# Side-chain swaps in a minibinder against a probable Flavobacterium transcriptional regulator

Target, a probable transcriptional regulator from Flavobacterium (possibly one domain of it): MNPTLKTFPTTKFVGKNLSFSYADYRAFELWSSFMPRRKEIENAIGTNLYNIQVNPENYDFQPNTLFVKWAAVEVSSFANIPNDMETLEIESGLYAVFQYKGDQQGVAAFFKSIYMEWLPSSGYELENRPQFEILGEKYKNNDPNSEEEIWIPVKHKL

Starting binder: MSSRELRSFLLEVIALRIISSFLERNGGNFDKVFEKIAGLLDDRSRRRARRTFRRLKRNGASSSEIVEYFRSILVEVLR

Backbone model:
């Protein structure tokens, strides 16, 4: 499994967010509130959906620790933000980009190949910056033909 | 951090990443997530894990305790 290394440019987003934890996982609530309203966003660039996770400083990877999840779209400007939506700007940075095709059955092998096989010998290490998935027109929930991009924030090892 | 310490840390992080992916794809339903995790086990281990999961639920285990249990299974599978 070999990623593409890309610099993600400074990018503007509009969407909804919710703070929760792995022990109280509320992504369905978030996406259910966002999807009916996504077309209200006037300055959207393209049709991709972004599933973004922003971890707290010194994130400890414990089940009860809160992080912020976003359901969002890329925008050209922050003009005319819909009621009860918020803005996010992700600063430019290096990402390892992986293409995932499949349903949930392949997920464990996919992440094992990234984190246990590729990452340790890659010359890169994880960085605490927003991580996200890009869900395009080929994304289908629990479908073996579903496709999505997985963007993992990295930096060069010194 | 030694290579062994880094590997152990990554196993814990990856397990949570897998759990979150299953939670997203299954509407946050722990029963469905358990079945995906159990599908990675051999028959004997799967039967043991199912008994333990049912016991945790009967005994009122918190969501955090259940997620930690899921993580422990995945760490062993990925090891």
């Amino acid at each position: 499994m070999n990623p593409t290394l890309k610099t993600f440019p400074t990018t503007k987003f509009v969407g909804k967010n919710l703070s929760f934890s792995y022990a109280d996982y509320r992504a369905f609530e978030l996406w259910s509130s966002f999807m009916p309203r996504r077309k209200e966003i006037e300055n959207a660039i393209g049709t991709n959906l972004y599933n973004i996770q922003v971890n707290p400083e010194n994130y400890d990877f414990q089940p009860n620790t809160l992080f912020v999840k976003w359901a969002a779209v890329e925008v050209s400007s922050f003009a005319n933000i819909p009621n009860d939506m918020e803005t996010l700007e992700i600063e430019s940075g290096l990402y390892a980009v992986f293409q995932y095709k499949g349903d949930q059955q392949g997920v464990a092998a996919f992440f094992k190949s990234i984190y246990m096989e590729w990452l340790p010998s890659s010359g890169y290490e994880l960085e605490n910056r927003p991580q996200f998935e890009i869900l395009g027109e080929k994304y289908k929930n629990n479908d073996p033909n579903s496709e999505e991009e997985i963007w993992i924030p990295v930096k060069h090892k010194l | 951090m030694s290579s062994r310490e880094l590997r152990s840390f990554l196993l814990e992080v990856i397990a949570l990443r897998i759990i979150s992916s299953f939670l997203e794809r299954n509407g946050g339903n722990f029963d469905k997530v358990f079945e995906k995790i159990a599908g990675l086990l051999d028959d004997r281990s799967r039967r043991r894990a199912r008994r333990t999961f049912r016991r945790l639920k009967r005994n009122g285990a918190s969501s955090s305790e259940i997620v930690e249990y899921f993580r422990s299974i995945l760490v062993e599978v990925l090891r």

All structures and outcomes here are computed predictions, not assay measurements.

## Variant 1: S21K

S21K is superior to the starting binder by the score and becomes the reference. In the binder's first helix, S21 only grazes target V107 and F111. Lysine packs against both and forms salt bridges with target E133 and E148. Its long hydrocarbon stem and positive tip probably suit this hydrophobic patch bordered by acids.

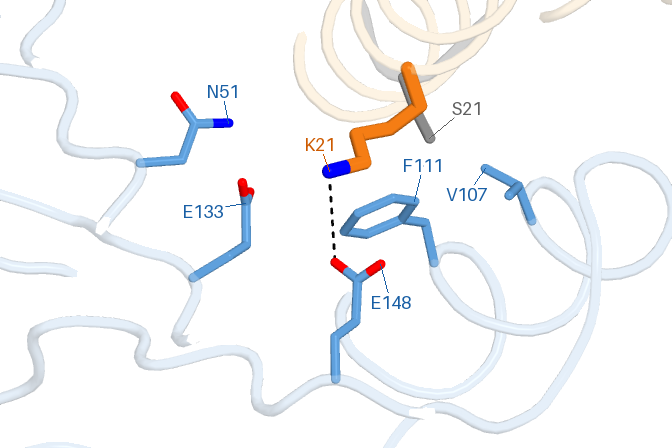
S21K near target V107, F111, E133 and E148, with the old side chain gray, the new one orange and target residues blue. In every panel, a dashed line is a polar contact in that particular model; some don't hold up in repeat predictions, and the text doesn't count them.

## Variant 2: R17K/E24R

By the score, R17K/E24R is far inferior and is dropped. No reliable binding mode emerges. In the reference, binder R17 pairs with target E133, while binder E24 pairs with target K69 and hydrogen-bonds to target Y25 and N51. Placing arginine near K69 may cause repulsion, though the shorter K17 could also contribute.

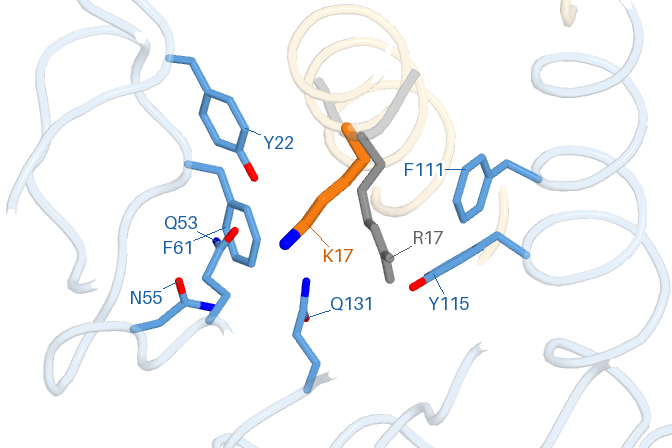
R17K laid onto the reference pose, near target F111, Y115 and Q131.

## Variant 3: F9Y/K36V

F9Y/K36V is superior by the score and is carried forward. Tyrosine keeps the packing on target F61, and valine, in the second helix, keeps that on target Q104. Elsewhere, binder F22 gains contact with target V107, and binder R25 hydrogen-bonds to the backbone of target G102. Neither swap can be credited alone.

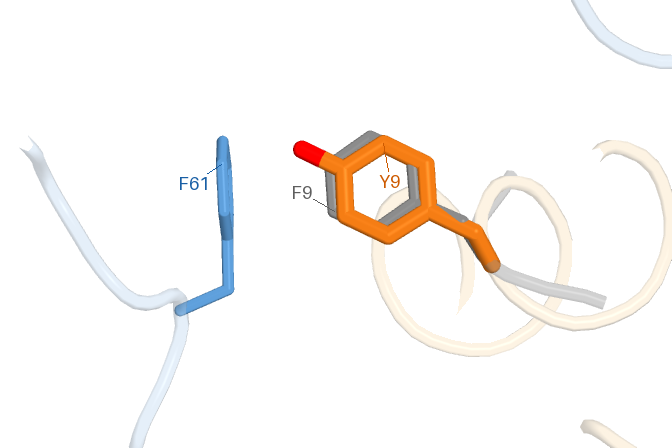
F9Y beside target F61.

## Variant 4: V13E/E24Q/E68K/L78A

This set is far inferior by the score, so the reference stays. The complex cannot be modelled with confidence. E24Q removes the charge facing target K69, V13E puts an acid against target F61, E68K reverses a charge beside target P63, and L78A shortens a contact with target A108 and K112. Any could be responsible.

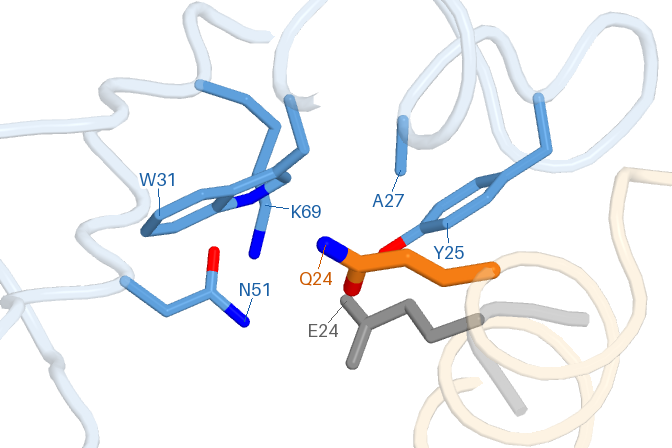
E24Q laid onto the reference pose, near target Y25, N51 and K69.

## Variant 5: E24K/G27N

The score rates E24K/G27N far inferior, and it is discarded. Again the binder's placement is uncertain. Binder G27 lies in a loop without lasting target contact, which points to the charge reversal facing target K69. Replacing a loop glycine could also strain the backbone.

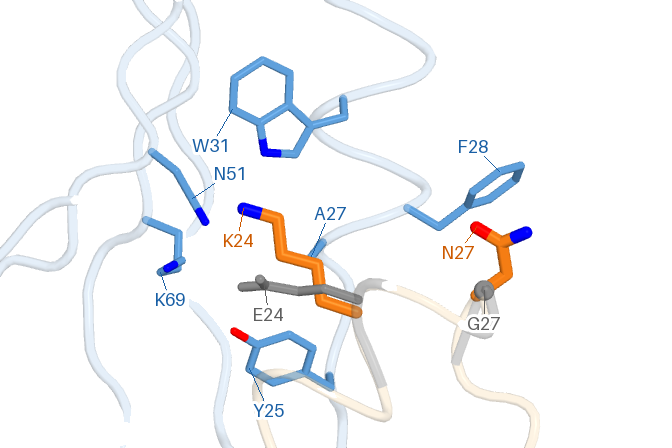
E24K/G27N laid onto the reference pose, near target Y25, N51 and K69.

## Variant 6: E24D

E24D is about level with the reference by the score and is not kept. The shorter aspartate retains packing and a hydrogen bond with target Y25 but loses the links to target N51 and K69. That salt bridge therefore seems dispensable, while a negative charge here may still matter.

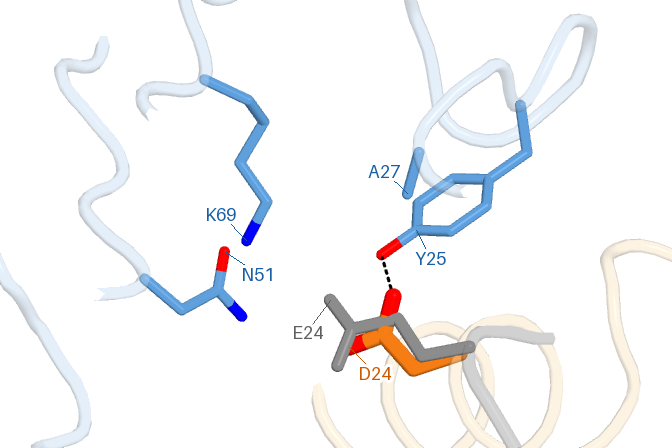
E24D near target Y25, N51 and K69.

## Variant 7: L16T/R17M/S20Y/S64N

These swaps are far inferior by the score and are set aside. Threonine gives up most of the leucine's packing on target Y22 and F61, and methionine loses the salt bridge to target E133. Binder Y20 reaches target F61 and P63 but leaves target Y25. Binder N64 trades a hydrogen bond with target N64 for packing on target P63. The new contacts apparently cannot offset the losses.

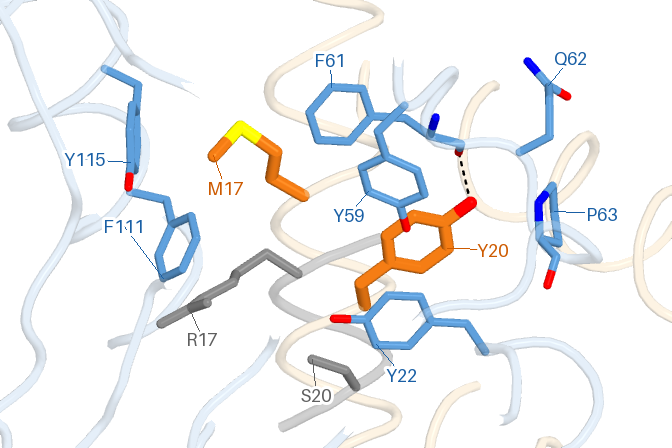
R17M/S20Y near target Y22, F61, P63, F111 and Y115.

## Variant 8: L16W/R17L

L16W/R17L proves inferior by the score, leaving the reference in place. Leucine packs on target F111 and Y115 but cannot pair with target E133. Tryptophan adds contacts with target P63 and the F61 backbone, while binder V67, E68 and R71 lose theirs with the same loop. The large ring may displace the fourth helix, and the missing charge may cost too.

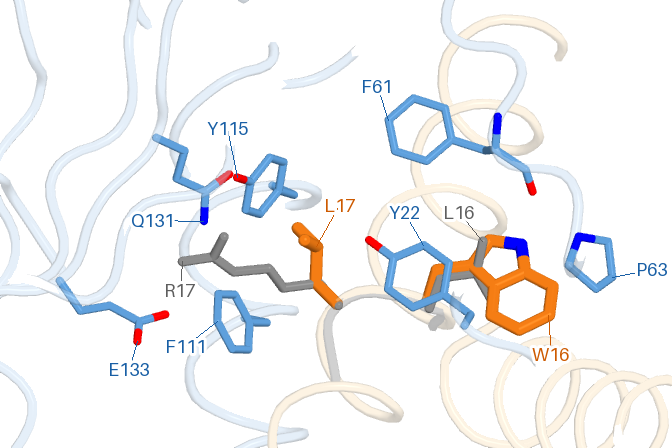
L16W/R17L near target Y22, F61, P63, F111 and E133.

## Variant 9: I14A/L23Q/S64A/V67I

Superior by the score, this combination becomes the reference. Alanine at 14 keeps target Y115 but releases target M116, while binder L10 gains target L119 and P120 and binder V13 gains target Y115. The smaller side chain may let the helix settle differently. Binder Q23 still packs on target Y25 and adds a hydrogen bond to the target Y22 backbone. S64A loses the hydrogen bond to target N64, and V67I preserves packing on target Y22 and P63. The individual contributions are unresolved.

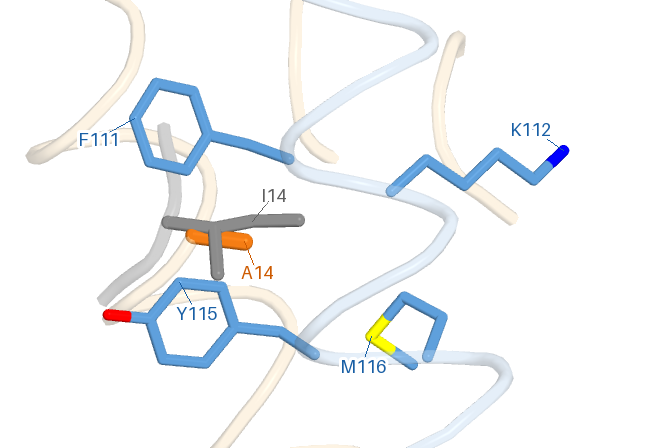
I14A near target F111, K112, Y115 and M116.

## Variant 10: L16Q/I18V/L40E/A64E

The score marks this variant far inferior, and it is abandoned. It has no dependable docked position. L16Q puts a polar group against target Y22 and F61, I18V trims packing on target V107, A108 and F111, and the glutamates land by target A108 and the P63 loop. Lost hydrophobic contact is a plausible cause.

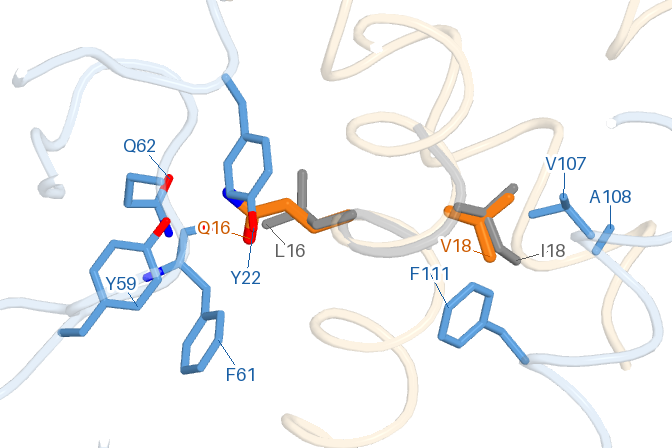
L16Q/I18V laid onto the reference pose, near target Y22, F61, V107 and F111.

## Variant 11: S20G

S20G leaves the score essentially unchanged and is not adopted. Serine packs on target Y22 and Y25, whereas glycine hardly reaches them, suggesting that this side chain contributes little.

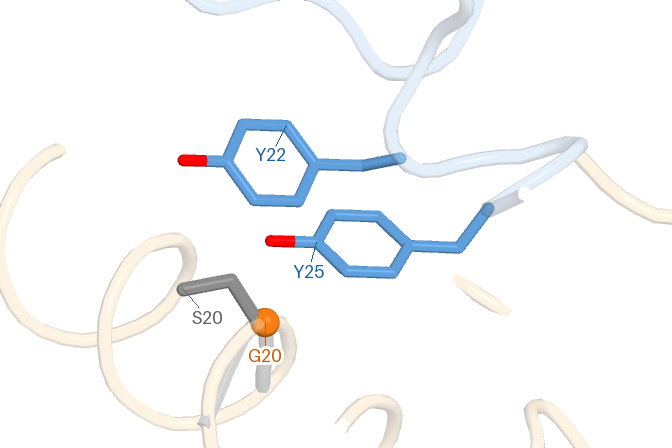
S20G beside target Y22 and Y25.

## Variant 12: S20G/E24D/F30L/L78F

By the score this set is comparable to the reference, which stays. Binder G20 makes a backbone hydrogen bond to target Y25, and binder D24 again holds that tyrosine without reaching target K69. F30L loses a marginal contact with target A23. L78F adds packing on target A108 but loses a backbone hydrogen bond to target K112. These small changes may balance.

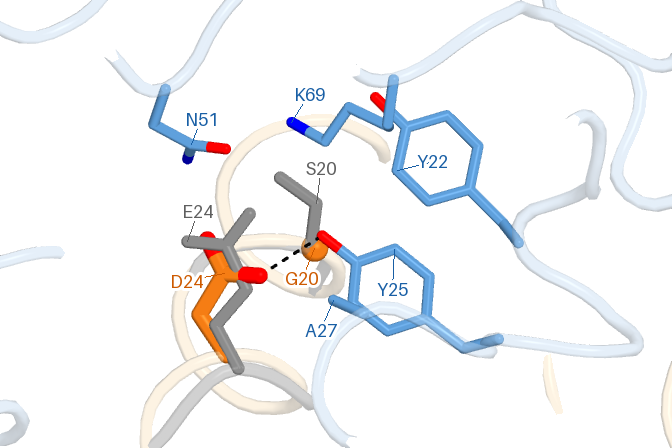
S20G/E24D near target Y22, Y25, N51 and K69.

## Variant 13: A14L/R17M/L40V/S63F

This combination comes out far inferior by the score and is dropped. Binder L14 touches target F111, K112, Y115 and M116, but binder L10 loses target Y115, L119 and P120. Methionine forfeits the arginine's salt bridge to target E133 and hydrogen bond to target Y115. Binder V40 falls short of target A108, while S63F keeps contact with target A23. Bulk at 14 and lost charge at 17 are both suspects.

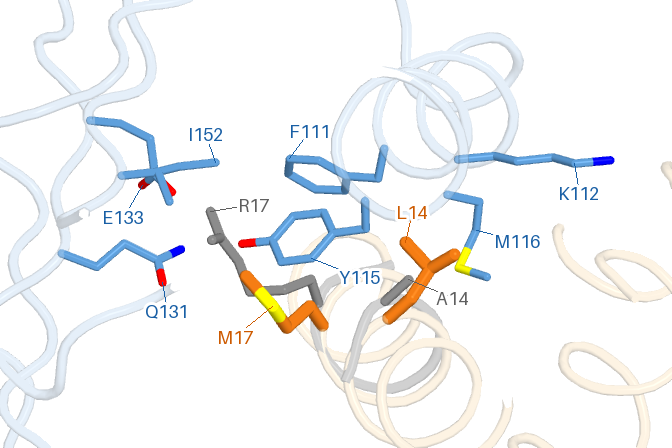
A14L/R17M near target F111, Y115, M116 and E133.

## Variant 14: Q23E/G27H/S63M/L78K

The score places this variant far below the reference, and it is not kept. No convincing complex is predicted. Q23E adds charge by target Y22 and Y25, G27H replaces the loop glycine, S63M adds bulk by target A23, and L78K puts a positive charge near target K112. The cause cannot be singled out.

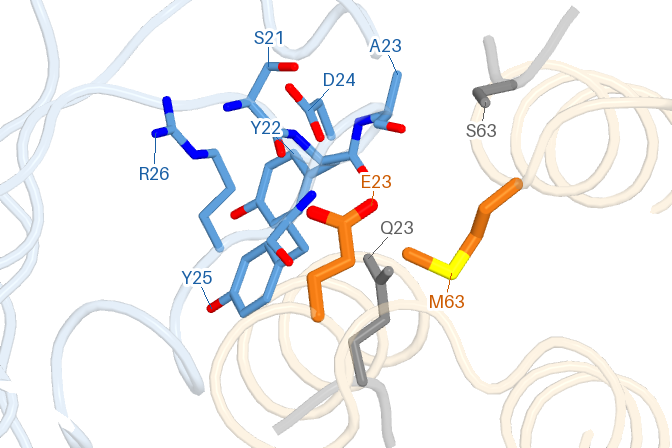
Q23E/S63M laid onto the reference pose, near target Y22, A23 and Y25.

## Variant 15: V13I/S20G/R71A/E76D

These swaps roughly tie with the reference by the score and are left out. Isoleucine preserves packing on target F61 and Y115, glycine again only brushes target Y22 and Y25, and binder position 76 stays clear of the target. R71A removes a hydrogen bond to the target F61 backbone, which thus appears nonessential.

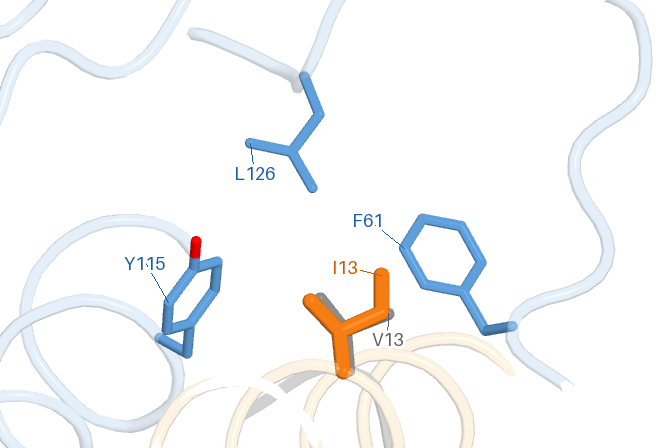
V13I near target F61, Y115 and L126.

## Variant 16: L16F

L16F makes no real difference to the score, so leucine stays. Phenylalanine packs on the same target rings, Y22 and F61, apparently serving as an equivalent hydrophobic partner.

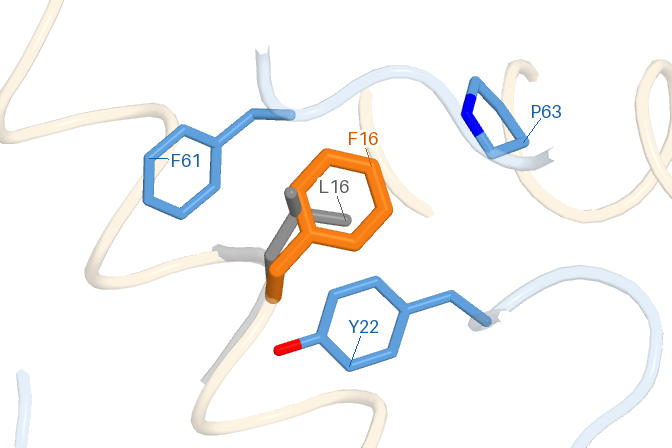
L16F near target Y22, F61 and P63.

## Variant 17: S63D

S63D is on a par with the reference by the score and is not retained. Both side chains touch target A23, and the added charge finds no partner, which may explain the indifference.

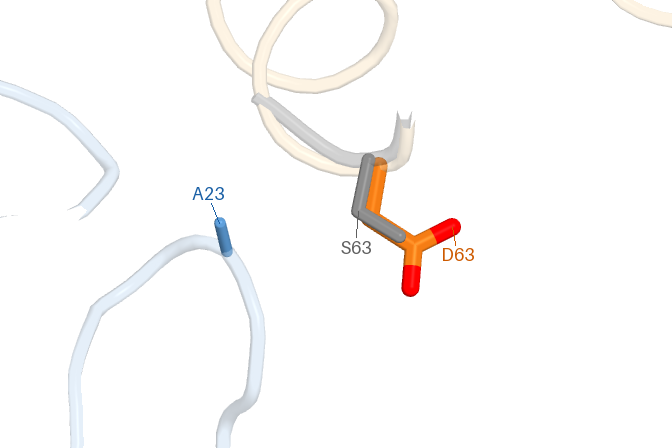
S63D beside target A23.

## Variant 18: L16I

With L16I the score is about the same, and the reference stands. Isoleucine keeps target Y22 but loses target F61. Hydrophobic character here seems to matter more than exact shape.

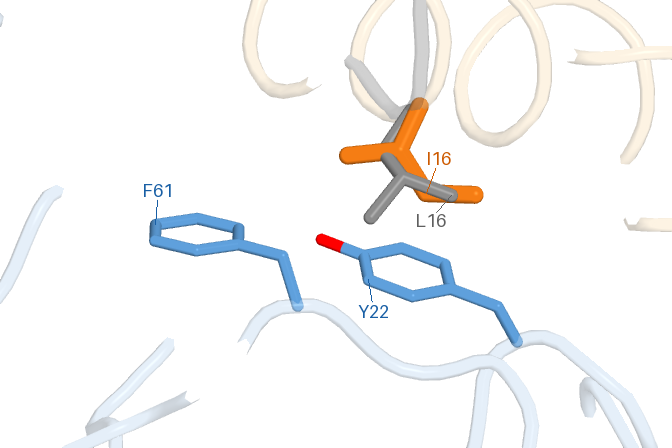
L16I near target Y22 and F61.

## The final design

The best design is variant 9, carrying F9Y/I14A/S21K/L23Q/K36V/S64A/V67I. It is far superior to the start by the score, and its interface is predicted with confidence.

Final binder: MSSRELRSYLLEVAALRIISKFQERNGGNFDKVFEVIAGLLDDRSRRRARRTFRRLKRNGASSAEIIEYFRSILVEVLR

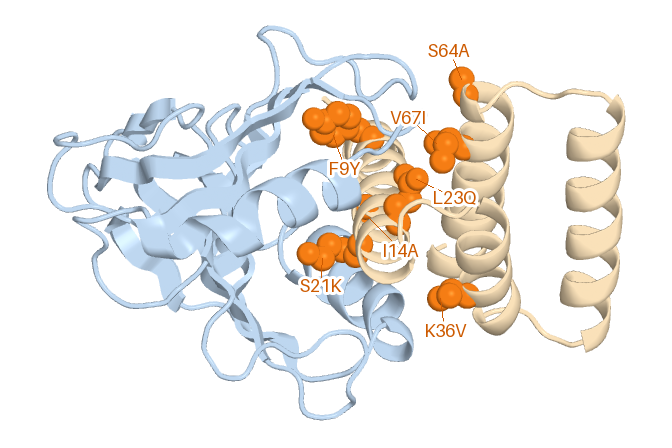
The final complex, with the target pale blue, the binder pale orange and side chains that differ from the start as orange spheres.

## What this target wants from a binder

The predictions favor a first helix that combines hydrophobic packing with well-placed charges. Binder K21, the only isolated improvement, reaches across target V107 and F111 to E133 and E148. Binder R17 also pairs with target E133, and position 24 favors an acid near target Y25 and K69. Every variant lacking that arginine or that acid is inferior, though each carries other swaps.

Binder L10, V13 and I18 cover the target helix around V107, F111 and Y115, and position 16 accepts leucine, isoleucine or phenylalanine against target Y22. A small residue at 14, glutamine at 23 and isoleucine at 67 belong to the best combination, without separate proof for any. Positions 20, 63 and 71 tolerate glycine, aspartate and alanine, respectively.

The predictions argue against removing the charges at 17 and 24 and, more tentatively, against polar residues or tryptophan at 16, bulk at 14 or 20, and replacing G27. Extra contacts at one position can come with losses at others.